# Reshaping a minibinder against a Streptomyces cold shock domain protein

A lone tryptophan lay near the end of the target, a cold shock domain-containing protein from an unclassified Streptomyces. It bordered a binding site that combined hydrophobic helices with aromatic strands and arginine-bearing edges.

Target sequence: MPEGRVVSFDSVHGYGFVSRPSGEDAFMHANDILCDRHLITPGVPVQFEETESERGLRAFNVRPLPQEPSAGTAGTTSAAADRRVTSAELLQEFTDAIIFCAPSVTAAQIARLRERLLRVARGHGWVPD

Starting 80-residue minibinder: SKKRAIRRVKLAARRLKSDSEFAKKAREALEAIDVNDLSREAAGENFNKMLRIIDETPHSPEDDPYMDALVLAMYVLVTN

In silico complex, binder last:
């Protein structure tokens, strides 16, 4: 059975992605997860089945693998594995990039885009705040 | 990577099940992104096209997954 890791999971809209050792990421719907969904967070190793159609690659029967990495020491904290940005850093990066790539965008448009990005990032767990 | 992130957003748009006018336009715009041309100029063009969809196309809360997909794509296109 295919194995990989959770790339992301949007708990608000009930979908996410799993990585594979090779090949492209697969889409997973919340209904395709065989465990409590709060266990499905970025980086968690999973086992799954996959199918492909004209709509793309889908993972189903997704469940966490029972083994933890043998490095269950203090050096494997999730914070040590991830470089998380704050909400402020994320929004500043986005704002600066918009000005650089799309300078005709209005301040009102930027404000709305920032608000939406923040909601998305929080829903995916990309930011701690 | 930027290409992989864009491919994920395209995949989400294909797998999400709405056929509203907003969903159709969002899916079309996301599919049109050329993952092999992620230059600043292409990023700006795609960004502005998606911004016009957000500003000009009627939408409801049912379209939020597509709105989120557009905003994620816009973020990925212009950053890094």

All structures and binding effects were computed rather than measured, and may be mistaken. Each round mutated the best design so far. Mutated positions belong to the binder, and the partners they touched belong to the target.

## Round 1: Arg4Glu and Leu11Lys

In binder helix 1, Arg4 formed a salt bridge with the target's Asp25, while Leu11 rested on Phe17, Ala26, Phe27 and Gly56. Arg4Glu with Leu11Lys left a far weaker predicted binder. Neither new residue held a contact, and binder Arg8 lost its packing. Repulsion from Asp25 or a charge against aromatic rings could have been responsible.

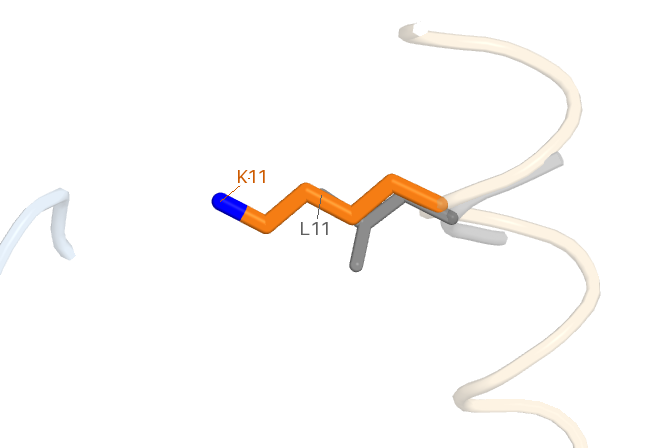
Leu11Lys, old binder overlaid on the new pose, with the old side chain gray and the new orange; target residues, blue in close-ups, were too distant to draw. Here and below, any dashes link polar atoms that lie close in one sampled model; only those that persist from model to model count as bonds in the text.

## Round 2: Arg15Asp and Val78Glu

Arg15 in helix 1 lay against the target's Phe27, Arg55 and Arg58 and hydrogen-bonded to Ser53. Val78 in helix 4 touched Phe94, Ala97 and Cys101. Against the starting design, the variant lost heavily on predicted affinity. No reliable pose emerged, though burying glutamate in a hydrophobic patch was a plausible cost.

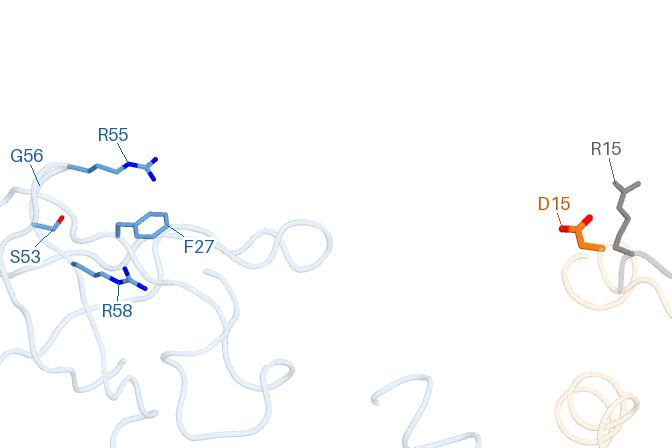
Arg15Asp with target Phe27, Ser53, Arg55 and Arg58.

## Round 3: Arg4Glu, Asp68Leu and Tyr75Ile

Arg4 paired with the target's Asp25. In helix 4, Asp68 bonded to His13 and Arg116, while Tyr75 sat among Leu90, Phe94 and Leu117 and hydrogen-bonded to Glu93. The variant's computed binding was far weaker. It could not be placed confidently, but all three mutations removed groups that had made polar bonds.

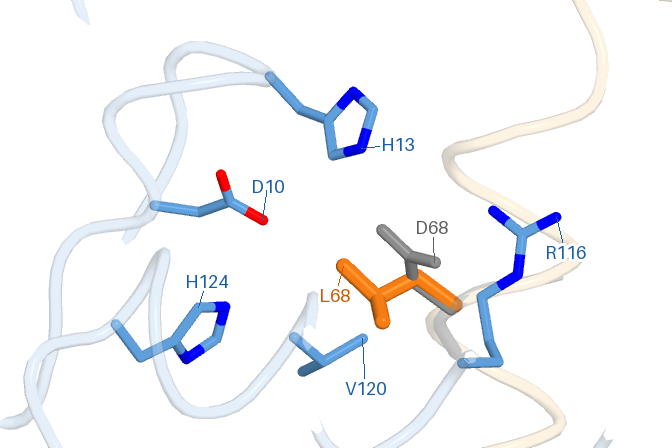
Asp68Leu overlaid on the earlier pose, with target His13, Arg116 and Val120.

## Round 4: Tyr75Phe

Tyr75Phe removed only the hydroxyl that bonded to the target's Glu93. The variant lost predicted affinity. Its ring still met Leu90, Phe94 and Leu117, suggesting that the hydrogen bond mattered, although some helix 1 contacts also disappeared.

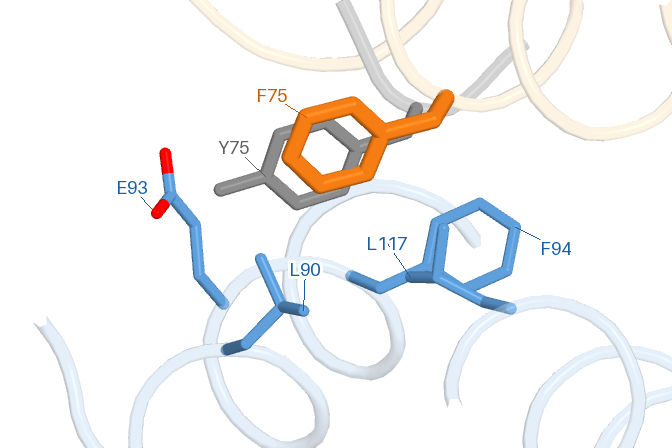
Tyr75Phe with target Leu90, Glu93, Phe94 and Leu117.

## Round 5: Pro65Glu

Pro65, early in helix 4, leaned on the target's His13. Of the starting design and the Pro65Glu variant, the better predicted binder was the starting design. Glutamate found no stable partner, and several helix 1 contacts vanished, perhaps reflecting a shifted pose.

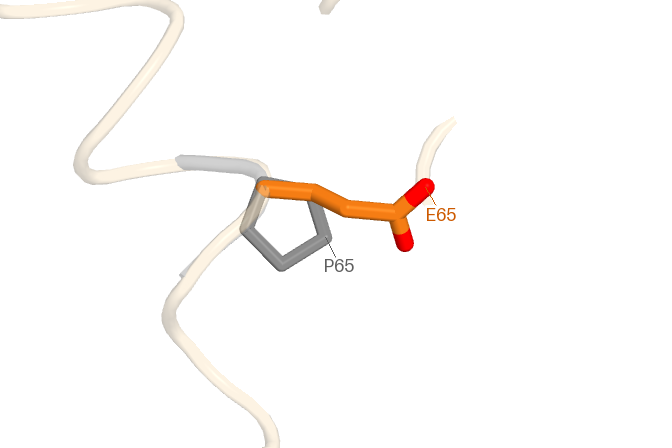
Pro65Glu, old binder overlaid on the new pose, with no target residue in drawing range.

## Round 6: Phe47Tyr, Asp64Asn and Val71Leu

Phe47 in helix 3 nestled among the target's Phe94, Ile98, Ala102, Val105 and Leu113. In helix 4, Asp64 paired with Arg116, and Val71 touched Arg116 and Leu117. With these mutations, the binder was predicted to rank far below the starting design. No trustworthy pose resulted; a buried hydroxyl, a lost salt bridge and crowding were all possible causes.

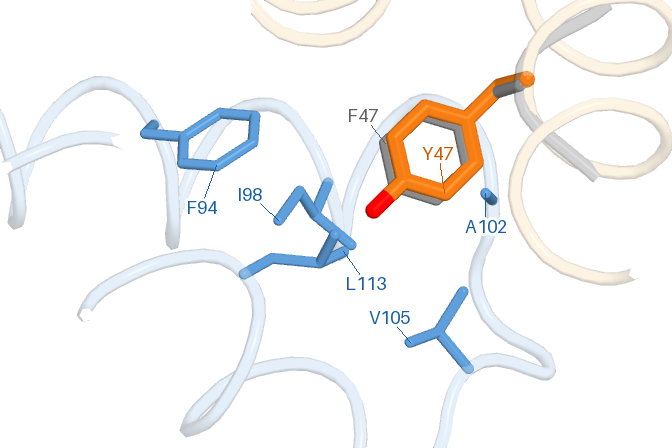
Phe47Tyr overlaid on the earlier pose, with target Phe94, Ile98, Val105 and Leu113.

## Round 7: Arg8Glu, Leu11Phe and Asp64Glu

Arg8 in helix 1 lay across the target's Val7 and Phe17 and paired with Asp25. Leu11 covered the aromatic strands, and Asp64 engaged Arg116. The mutations left a weaker predicted binder. Glu64 reached both Arg116 and Arg119, but positions 8 and 11 lost their contacts, which probably outweighed the added salt bridge.

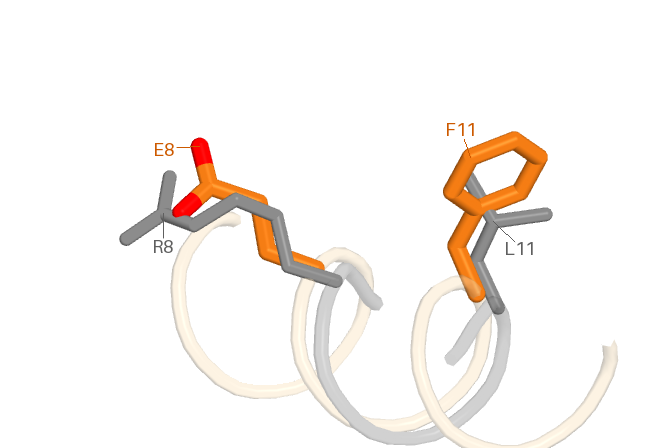
Leu11Phe and Arg8Glu, old binder overlaid on the new pose, with no target residue in drawing range.

## Round 8: Met50Leu

Met50 in helix 3 had no lasting contact with the target. Against the starting design, Met50Leu won on predicted affinity and was carried forward. Leucine had no partner either, so contacts did not explain the gain. A less flexible side chain may have steadied the binder's own fold.

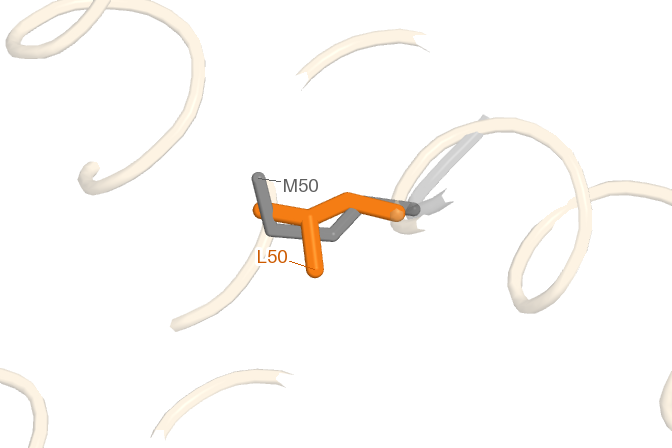
Met50Leu, with no target residue in drawing range.

## Round 9: Arg14Glu, Leu16Val and Arg40Tyr

Arg14 in helix 1 hydrogen-bonded to the target's Arg55, loop residue Leu16 touched the target's Tyr15, and Arg40 in helix 3 met Phe100 and Cys101. Computed binding was far weaker than for the best design so far. Glu14 gained a salt bridge to Arg55 and Tyr40 kept both neighbours, but Val16 disengaged and binder Arg8 and Leu11 lost contacts, suggesting a poorly seated helix 1.

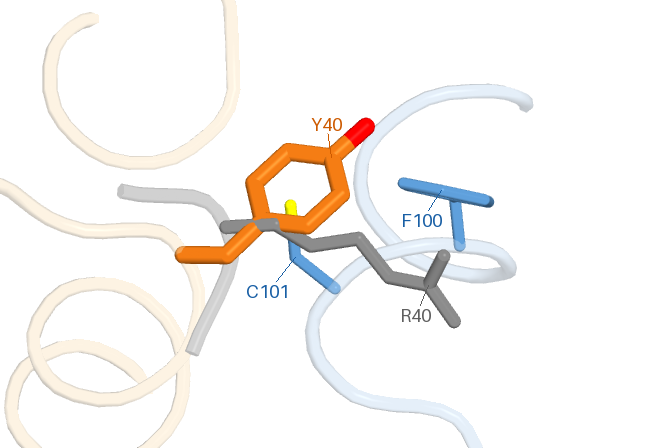
Arg40Tyr with target Phe100 and Cys101.

## Round 10: Leu11Asn and Arg14Tyr

Leu11 covered the target's Phe17 and Phe27, while Arg14 bonded to the backbone of Arg55. The variant lost much predicted affinity. Both new residues merely rested against Arg55. The missing aromatic packing and hydrogen bonds could each have contributed.

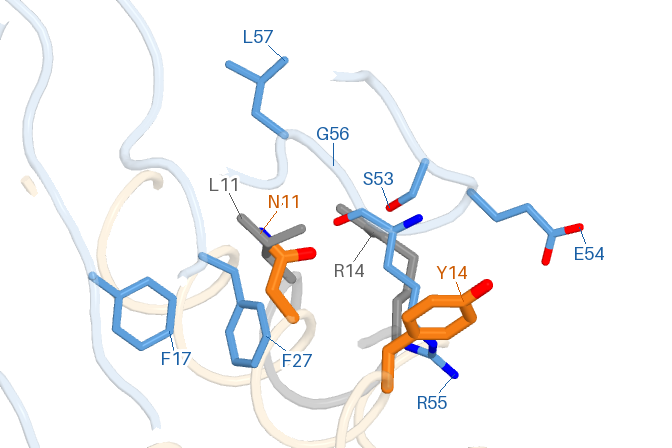
Leu11Asn and Arg14Tyr with target Phe17, Phe27 and Arg55.

## Round 11: Arg15Tyr and Pro65Glu

Arg15 touched the target's Phe27 but held its positive charge near Arg55 and Arg58; Pro65 touched His13. Of the two designs, the better predicted binder was the variant, and both mutations were kept. The new tyrosine met Phe27, Arg55, Gly56 and Arg58, hydrogen-bonding to Ser53 and the Gly56 backbone, while Glu65 touched His13. Because Pro65Glu alone had hurt the starting design, the likelier source of the gain was a neutral ring that packed without charge repulsion, though that was not tested separately.

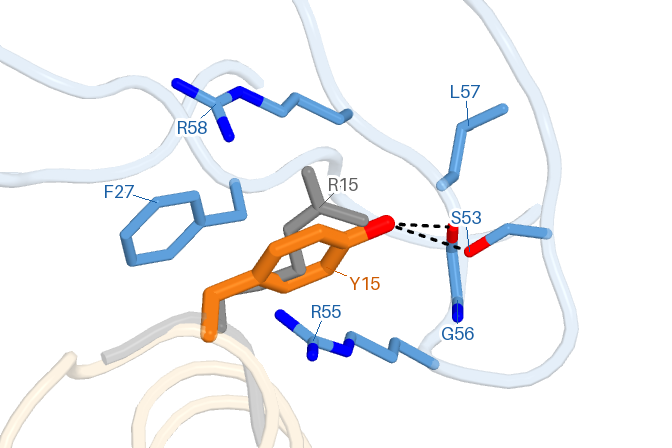
Arg15Tyr with target Phe27, Ser53, Arg55, Gly56 and Arg58.

## Round 12: Val71Gln and Tyr75Trp

Val71 touched the target's Arg116 and Leu117, and Tyr75, still bonded to Glu93, now also reached Trp126. With both mutations, the binder was expected to rank far below the best design so far. Gln71 traded Leu117 for Leu113, while Trp75 occupied the pocket without the hydrogen bond. Misplaced polarity, extra bulk or that lost bond may have been costly.

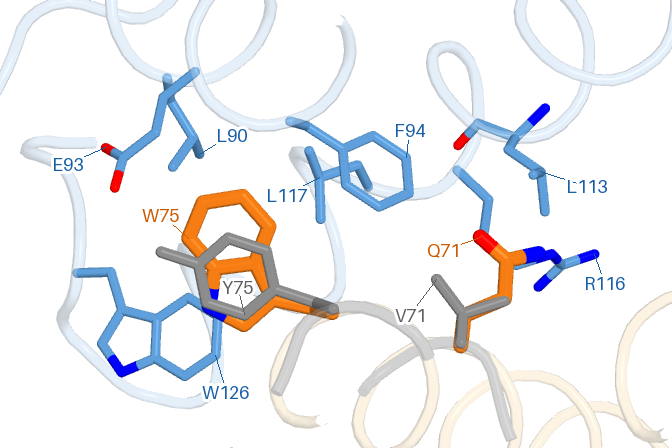
Tyr75Trp and Val71Gln with target Glu93, Phe94, Leu113, Leu117 and Trp126.

## Round 13: Gly44Met, Met74Gln and Tyr75Ile

Gly44 in helix 3 grazed the target's Cys101 and Ala102, Met74 in helix 4 touched Leu113, and Tyr75 bonded to Glu93. The mutations left a far weaker predicted binder. Met44 reached Ala97, Gln74 moved to Phe94, Ile75 made only nonpolar contacts, and binder Arg40 released Phe100. Bulk at position 44 may have displaced helix 3.

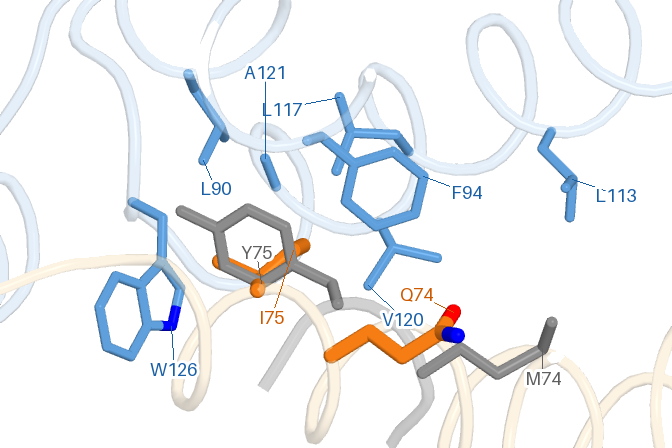
Tyr75Ile and Met74Gln with target Leu90, Phe94, Leu113, Leu117 and Trp126.

## Round 14: Gly44Phe and Asp64Trp

Gly44 lay close to the target's Cys101 and Ala102, and Asp64 paired with Arg116. Against the best design so far, the variant lost heavily on predicted affinity. Phe44 pressed on both neighbours, and Trp64 exchanged the salt bridge for contact with His13. Binder Arg40 and Phe47 lost contacts, again suggesting crowding.

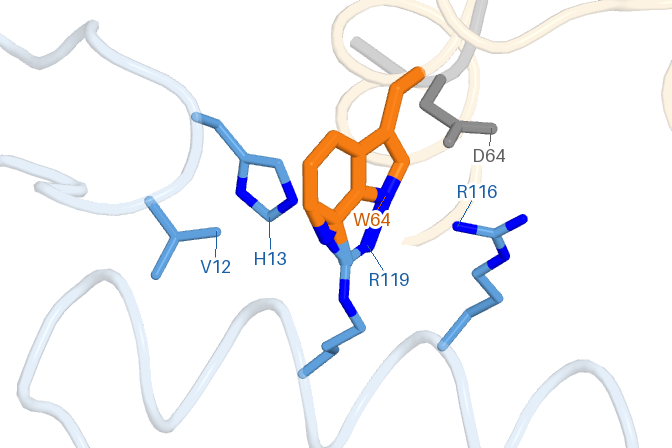
Asp64Trp with target Val12, His13, Arg116 and Arg119.

## Round 15: Leu11Val and Tyr15Ala

The binder's Leu11 and Tyr15 together covered the target's Phe17, Phe27 and the loop around Gly56. With both shortened, modelled binding was far weaker. Val11 retained only Phe27, and Ala15 scarcely reached Phe27 or Arg55, probably leaving too little surface in contact.

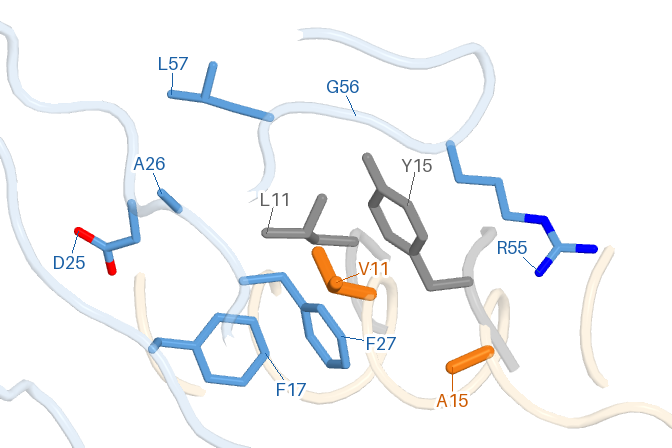
Leu11Val and Tyr15Ala with target Phe17, Phe27, Arg55 and Gly56.

## Round 16: Arg4Asn

Arg4 formed a salt bridge with the target's Asp25. The Arg4Asn variant roughly kept its predicted affinity but was not adopted. Asparagine made no lasting contact, so the bridge seemed dispensable, perhaps because binder Arg8 could also engage Asp25.

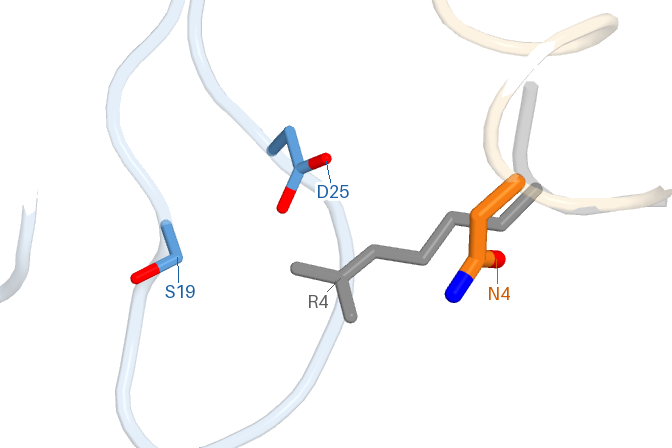
Arg4Asn with target Ser19 and Asp25.

## Round 17: Tyr75Ile

Tyr75 sat among the target's Leu90, Phe94, Leu117 and Trp126 and bonded to Glu93. Between the best design so far and Tyr75Ile, the prediction favored the former. Isoleucine gained Val120 and Ala121 but lost Leu90 and Glu93, and binder Phe47 lost some packing. As with phenylalanine, hydrophobic contact apparently could not replace the hydrogen bond.

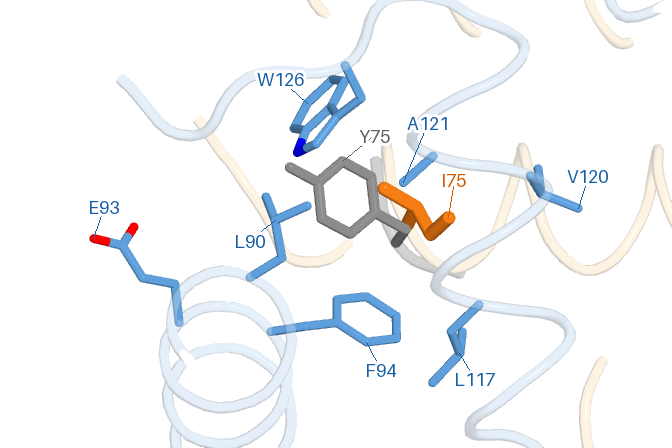
Tyr75Ile with target Glu93, Phe94, Leu117, Val120 and Trp126.

## Round 18: Leu11Ser, Tyr15Phe and Tyr66Ala

Leu11 covered the target's aromatic strands, binder Tyr15 bonded to Ser53 and Gly56, and Tyr66 in helix 4 had no stable target partner. With these mutations, the binder was predicted to rank above the best design so far, and all three were kept. Ser11 touched only Phe17, Ala66 made no contact, and Phe15 preserved the ring's packing without its hydrogen bonds. Those bonds thus seemed unnecessary, but the contacts did not explain the gain, and no single mutation could be credited.

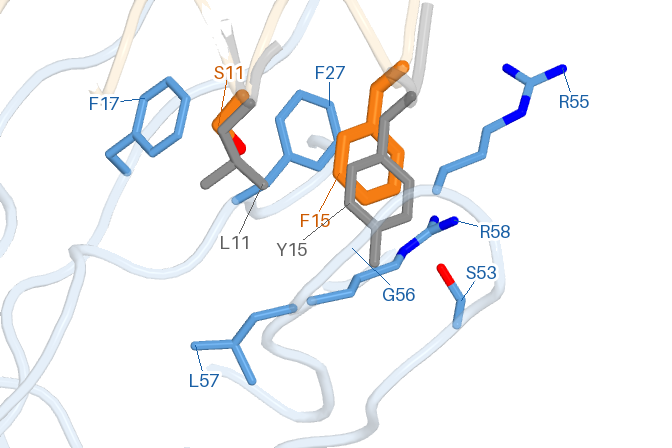
Tyr15Phe and Leu11Ser with target Phe17, Phe27, Arg55 and Arg58.

## What the predictions favored

The best design overall carried Leu11Ser, Arg15Phe, Met50Leu, Pro65Glu and Tyr66Ala, and its predicted binding was far better than at the start.

Final sequence: SKKRAIRRVKSAARFLKSDSEFAKKAREALEAIDVNDLSREAAGENFNKLLRIIDETPHSPEDDEAMDALVLAMYVLVTN

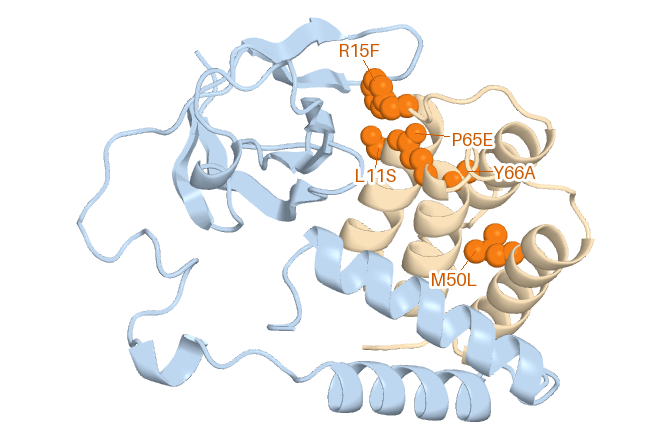
The final complex, target pale blue and binder pale orange, with side chains that differ from the start as orange spheres.

Against the target's strands and adjoining loop, the predictions favored a neutral aromatic ring at binder position 15, packed among Phe27, Arg55 and Arg58. The best design kept Arg8 beside the target's Asp25 and Arg14 on the backbone of Arg55, whereas binder Arg4 was replaceable by asparagine. Position 11 accepted serine alongside Phe15, but was never changed alone.

Against the target's helices, the clearest preference was tyrosine at binder position 75, offering a ring to the hydrophobic pocket and a hydroxyl to Glu93. The best design also retained hydrophobic Phe47, Val71, Met74 and Val78, with acidic Asp64 and Asp68 facing the target's Arg116. Away from the interface, leucine was favored over methionine at position 50.

The predictions disfavored designs with bulk at position 44, polar groups at those hydrophobic positions, or acids replacing the helix 1 arginines, although each of these warnings came from mutations made in combination.